# Side-chain replacements in a minibinder against glutathione-specific gamma-glutamylcyclotransferase

The target is glutathione-specific gamma-glutamylcyclotransferase: MTMWVFGYGSLLWNPGFPVARREIATLQGYARSFCMSSVHHRGTEEKPGLVLALDEVAGAHCTGLALAVEGGAEAETLDYLRERELISSAYVERDLEVELHTGDLVTAVTYVIDPHHVQYCGGMSLEEQARIIAHAVGGRGPNTEYLYNTASHLAEIGLNDEDLDWLAGRVRQITA

Starting binder: LRLSEEERIALFRKSLRRRPKLRADMAQFFEEHMPEEERQWFRALLAALAAGDSARFGEAYRKIEVLIEDILFDR

All structures, and all verdicts on whether binding rises, falls or holds, are computed rather than measured.

1. Does p.Glu69Gln disrupt the binder's association with the target? Result: No, predicted association is about the same, so the starting binder remains the baseline. In helix 4, Gln69 lies against target Ser88 and Ser89 as glutamate does, still hydrogen-bonding to Ser89, while a bond to the target backbone shifts from Ser89 to Ile87. A neutral amide appears to serve this polar loop as well as a charge.

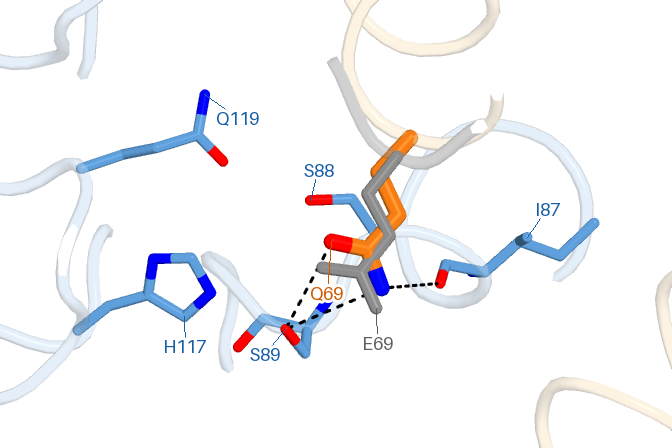
Replacement p.Glu69Gln, with the old side chain gray, the new one orange, and target residues including Ile87, Ser88 and Ser89 blue. These views use one predicted model apiece and draw its polar contacts as dashes; the text goes by what most predictions agree on, which may be fewer bonds.

2. Would p.Arg2Ile with p.Glu69Leu disrupt binding? Result: Yes, predicted binding suffers. This design cannot be placed reliably on the target, so its contacts are unknown. Nonpolar side chains could reproduce neither Arg2's salt bridge to target Asp114 nor Glu69's hydrogen bonds to target Ser89, and either loss might matter.

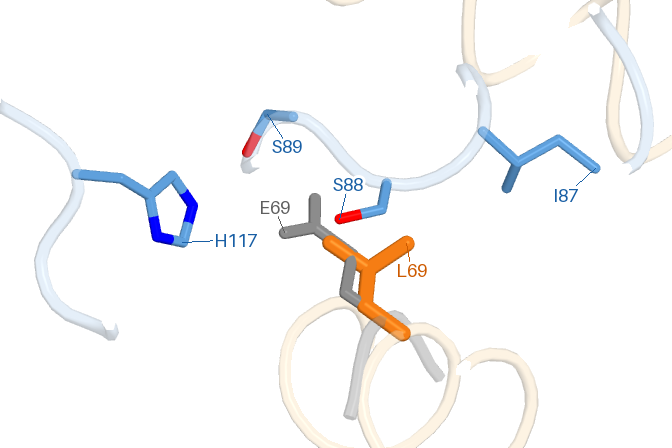
Replacement p.Glu69Leu with target Ile87, Ser88, Ser89 and His117.

3. Would a design with p.Asp70Thr and p.Leu72Val bind more weakly than the baseline, or more strongly? Result: Probably neither; the predictions are roughly equal. In helix 4, Thr70 trades aspartate's hydrogen bonds to target Gln119 and the Val39 and His40 backbone for one to His40. The shorter Val72 loses steady contact with target Ile87. Binder Asp74 gives up its salt bridge to target Arg42 but bonds to Ser38 and the His41 backbone, which may compensate.

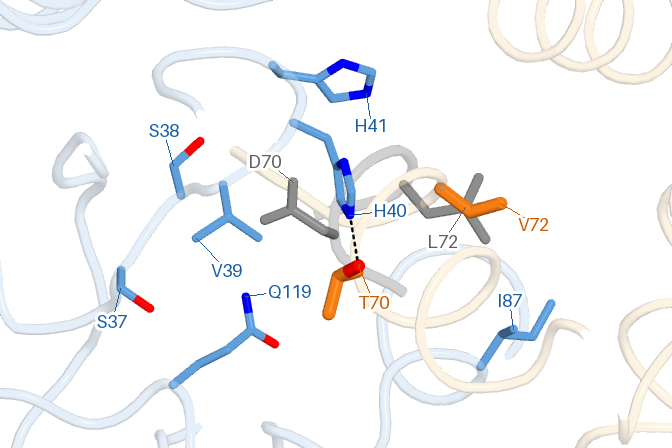
Replacements p.Asp70Thr and p.Leu72Val with target Ser37 to His41, Ile87 and Gln119.

4. With p.His33Arg, would the binder hold the target more firmly? Result: No, it is expected to hold about as firmly as before. Arg33, in helix 2, still touches target Gly139 but lacks histidine's hydrogen bond to that residue's backbone, suggesting that the bond is dispensable.

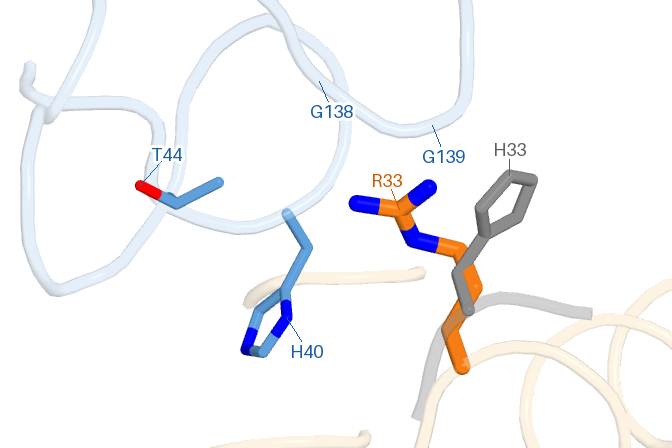
Replacement p.His33Arg with target His40, Thr44, Gly138 and Gly139.

5. Do p.Leu1Phe and p.Leu11Met disrupt association? Result: No, modelled association is essentially unaffected. At the binder's N-terminus, Phe1 keeps contact with target Arg82 and Glu93, preserves the backbone pairing with Glu93 and also reaches Leu86. Met11, in helix 1, meets target Arg82, Glu83 and Ile87 just as leucine does. Both sites seem to accept another sizeable hydrophobic group.

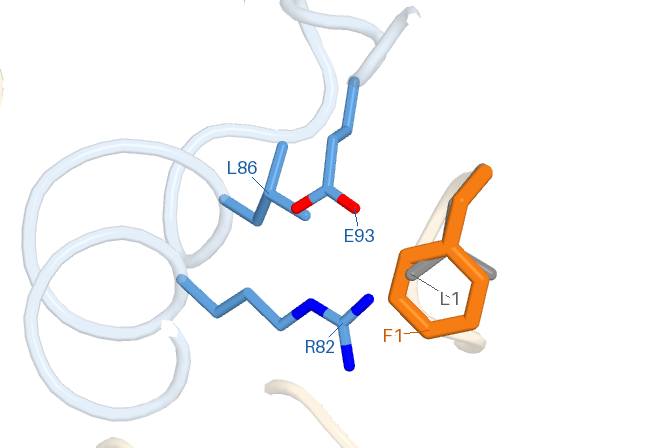
Replacement p.Leu1Phe with target Arg82, Leu86 and Glu93.

6. Would p.Arg8Ala with p.Arg75His disrupt binding? Result: No, predicted binding looks undisturbed. Arg8, in helix 1, rests on target Ile87 and Ser89, whereas alanine only grazes Ile87. At the binder's C-terminus, His75 loses a salt bridge to target Glu85 and a hydrogen bond to Tyr91, settling against Val51 and Tyr146. That packing, along with relief from repulsion by target Arg84, may offset the losses.

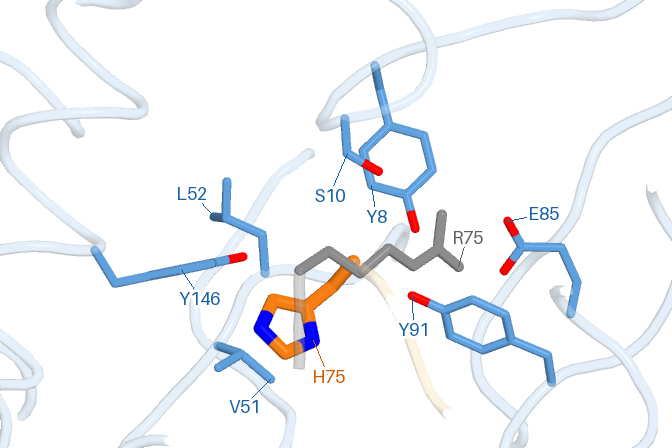
Replacement p.Arg75His with target residues including Val51, Glu85, Tyr91 and Tyr146.

7. Would the p.Ile71Phe design bind more weakly or more strongly? Result: Probably neither; it is computed to be about level with the baseline. Phe71, in helix 4, retains both its packing on target His41 and the hydrogen bond from its own backbone to that residue. The larger ring also reaches target Arg140, with no evident net benefit.

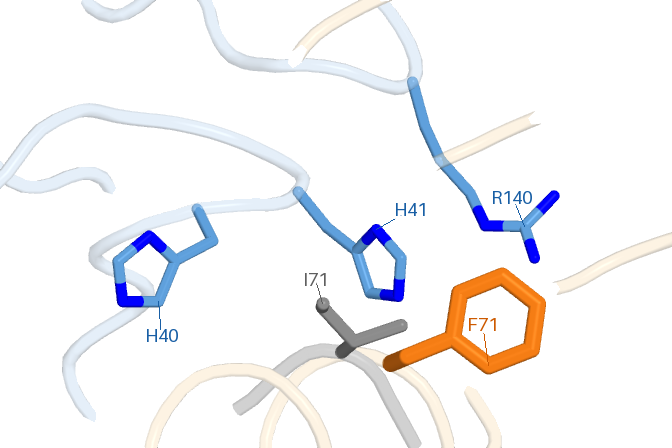
Replacement p.Ile71Phe with target His40, His41 and Arg140.

8. Given p.Leu67Ile, would the binder hold on more firmly? Result: Yes, far more firmly by prediction, and this design becomes the baseline. Either isomer sits against target His40 from helix 4, so that contact alone does not explain the gain. Elsewhere, binder Asp70 switches a hydrogen bond from target Gln119 to Ser38, binder Phe29 meets target Arg140, and binder Asp74 meets target Tyr146. Branching closer to the backbone may subtly reseat the helix.

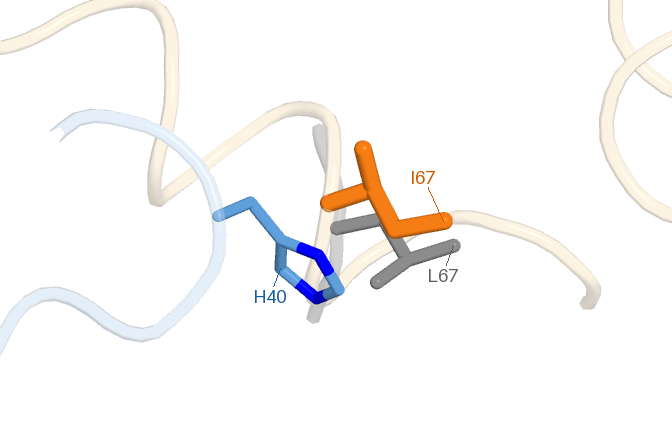
Replacement p.Leu67Ile with target His40.

9. Does p.Asp70Leu disrupt association? Result: Yes, predicted association is severely disrupted. Asp70 hydrogen-bonds to target Ser38 and the backbone of Val39 and His40, while leucine merely leans on Val39 and Gln119. Since threonine is tolerated in design 3, alongside another replacement, this target loop probably needs a compact hydrogen-bonding partner more than the charge itself.

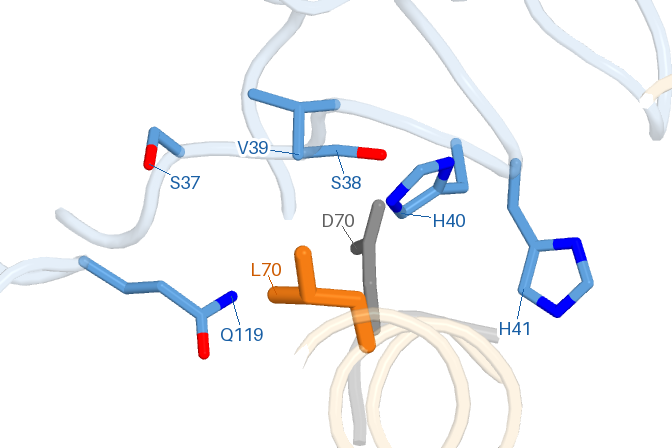
Replacement p.Asp70Leu with target Ser37 to His41 and Gln119.

10. Would p.Ile71Tyr disrupt binding? Result: Yes, modelled binding weakens. Tyr71 keeps the contacts with target His41 and adds packing and a backbone hydrogen bond to target Arg140, while binder Phe29 loses touch with that arginine. Phenylalanine reaches Arg140 harmlessly on the earlier baseline, so the hydroxyl or the changed surroundings may be responsible; the contacts do not settle it.

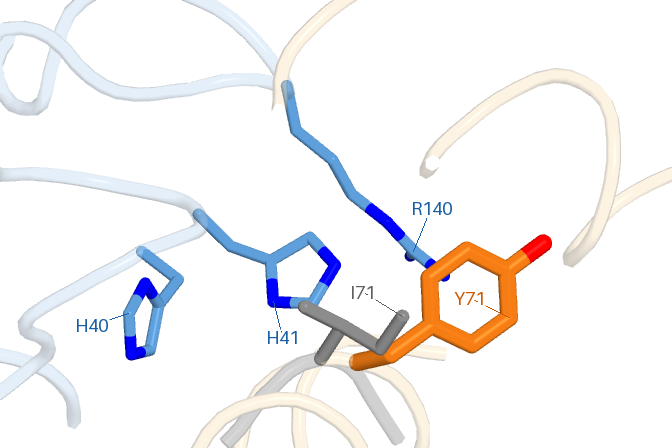
Replacement p.Ile71Tyr with target His40, His41 and Arg140.

11. Would a design with p.Leu3Val and p.Phe29Tyr bind more weakly or more strongly? Result: Much more weakly, the prediction says. Val3, in the opening loop, maintains contact with target Leu86. Tyr29, in helix 2, stays on target Gly139 but exchanges Arg140 packing for a hydrogen bond to the His40 backbone. Binder Leu11 also shifts from target Ile87 to Leu86. Either the smaller valine or the added hydroxyl could be disturbing the fit.

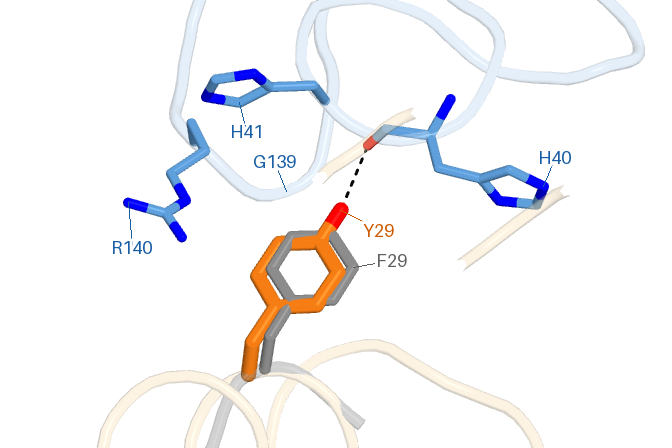
Replacement p.Phe29Tyr with target His40, His41, Gly139 and Arg140.

12. Carrying p.Arg2Ile and p.Asp70Tyr, would the binder hold on more firmly? Result: No, its predicted hold is far weaker. Ile2 still touches target Val92 but forfeits the Asp114 salt bridge. Bulky Tyr70 lies on target Val39, His40 and Gln119 without aspartate's hydrogen bonds, and binder Asp74 loses its salt bridge to target Arg42. This echoes design 9, although p.Arg2Ile may share the blame.

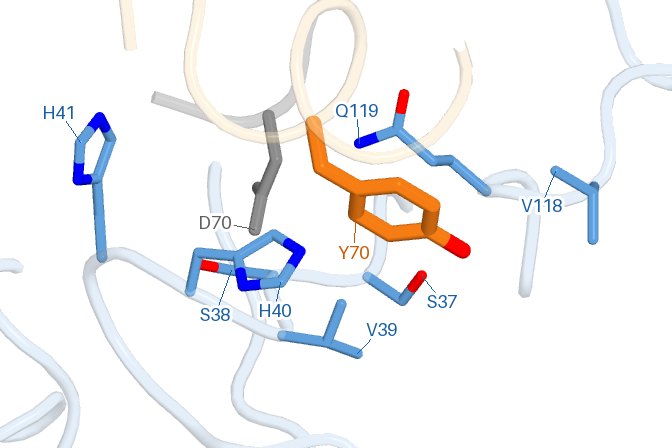
Replacement p.Asp70Tyr with target Ser37 to His41, Val118 and Gln119.

13. Does p.Arg8Met disrupt association? Result: Yes, computed association is much poorer. Arg8 lies along target Ile87 and Ser89, but the methionine design yields no trustworthy complex to compare. Alanine is tolerated here in design 6, with p.Arg75His and on the earlier baseline, so a strict need for arginine does not follow. The cause remains unclear.

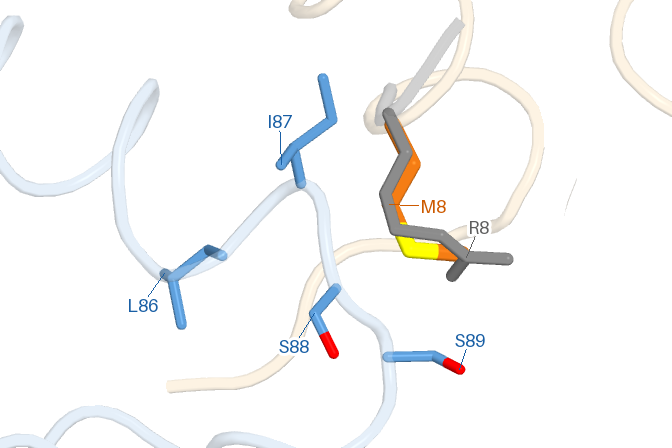
Replacement p.Arg8Met with target Leu86 to Ser89.

14. Would p.Phe12Val disrupt binding? Result: Yes, binding is expected to weaken. Both side chains touch target Ile87 from helix 1, but valine probably covers less of this hydrophobic residue. Binder Leu11, Phe29 and Asp74 also lose contact with target Arg82, Arg140 and Tyr146 respectively, hinting at a wider shift.

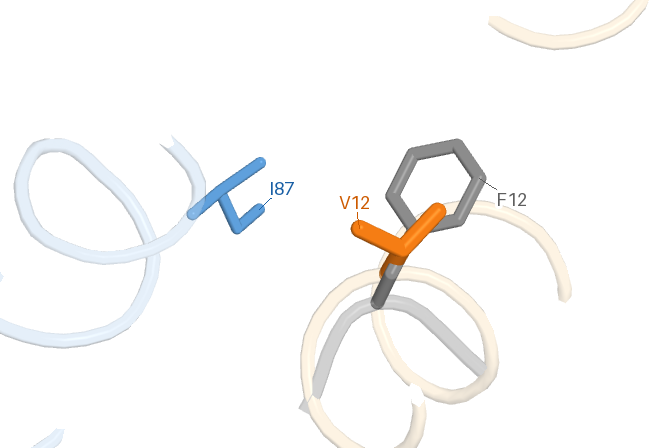
Replacement p.Phe12Val with target Ile87.

15. Would a design with p.Ile64Thr and p.Phe73Asn bind more weakly or more strongly? Result: Much more strongly, by prediction, and it becomes the baseline. Both positions are in helix 4. Asn73 preserves phenylalanine's contacts with target Met36 and Tyr91 and adds a hydrogen bond to Ser88, so a small amide may suit this partly polar site. Position 64 makes no lasting target contact before or after, but could act indirectly, and neither replacement is tested alone.

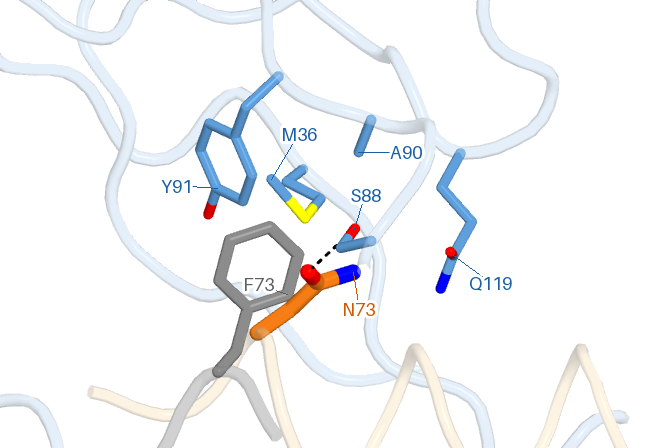
Replacement p.Phe73Asn with target residues including Met36, Ser88 and Tyr91.

16. With p.His33Asp, would the binder hold the target more firmly? Result: No, its modelled hold is less firm. Asp33 remains against target Gly139 but loses the hydrogen bond to its backbone. Arginine loses that bond without penalty in design 4, so aspartate's negative charge or shorter reach is a likelier cause.

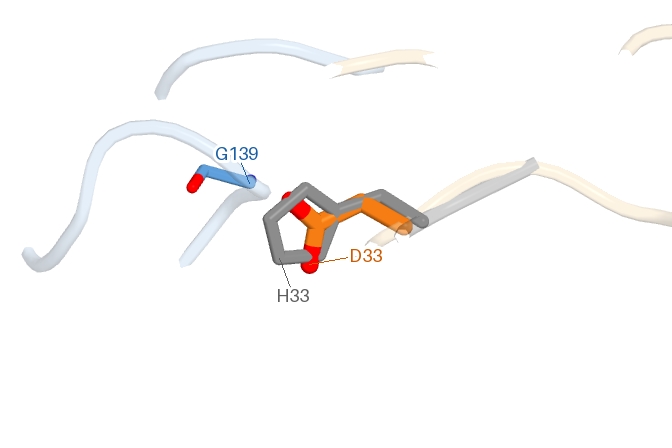
Replacement p.His33Asp with target Gly139.

The best overall is design 15, which carries p.Ile64Thr, p.Leu67Ile and p.Phe73Asn. Its interface is modelled with confidence, and it is predicted to bind far better than the starting binder.

Final binder: LRLSEEERIALFRKSLRRRPKLRADMAQFFEEHMPEEERQWFRALLAALAAGDSARFGEAYRKTEVIIEDILNDR

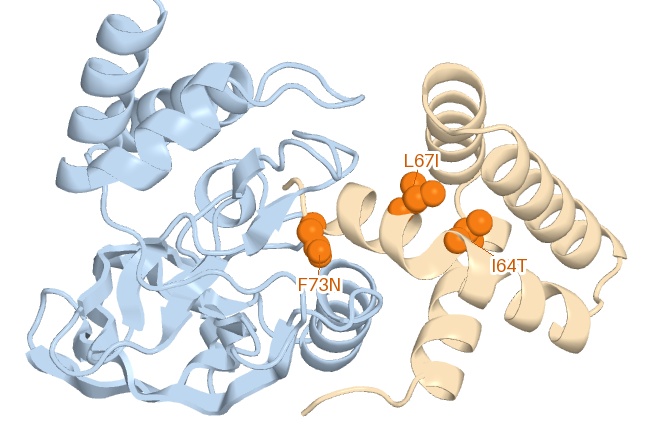
The final complex, with the target pale blue, the binder pale orange, and binder Thr64, Ile67 and Asn73 as orange spheres.

Against this target, the predictions favor a helix 4 fitted closely to the target's Ser38 to Arg42 stretch: isoleucine at binder position 67 against target His40, and a compact hydrogen-bonding residue such as aspartate at 70. They also favor binder Asn73 beside target Ser88, in combination with Thr64. In helix 1, they favor large hydrophobic side chains at 11 and 12 over target Ile87. The best design further retains Phe29 and His33 against target Gly139, and salt bridges from binder Arg2, Arg18, Asp74 and Arg75 to target Asp114, Glu83, Arg42 and Glu85 respectively.

There is predicted latitude for glutamine at binder position 69, arginine at 33 and phenylalanine at 71, at least in the starting binder. The predictions argue against bulky hydrophobic or aromatic residues at 70, tyrosine at 71, valine at 12, methionine at 8 and aspartate at 33. They also disfavor p.Arg2Ile with p.Glu69Leu and p.Leu3Val with p.Phe29Tyr, both judged only as pairs.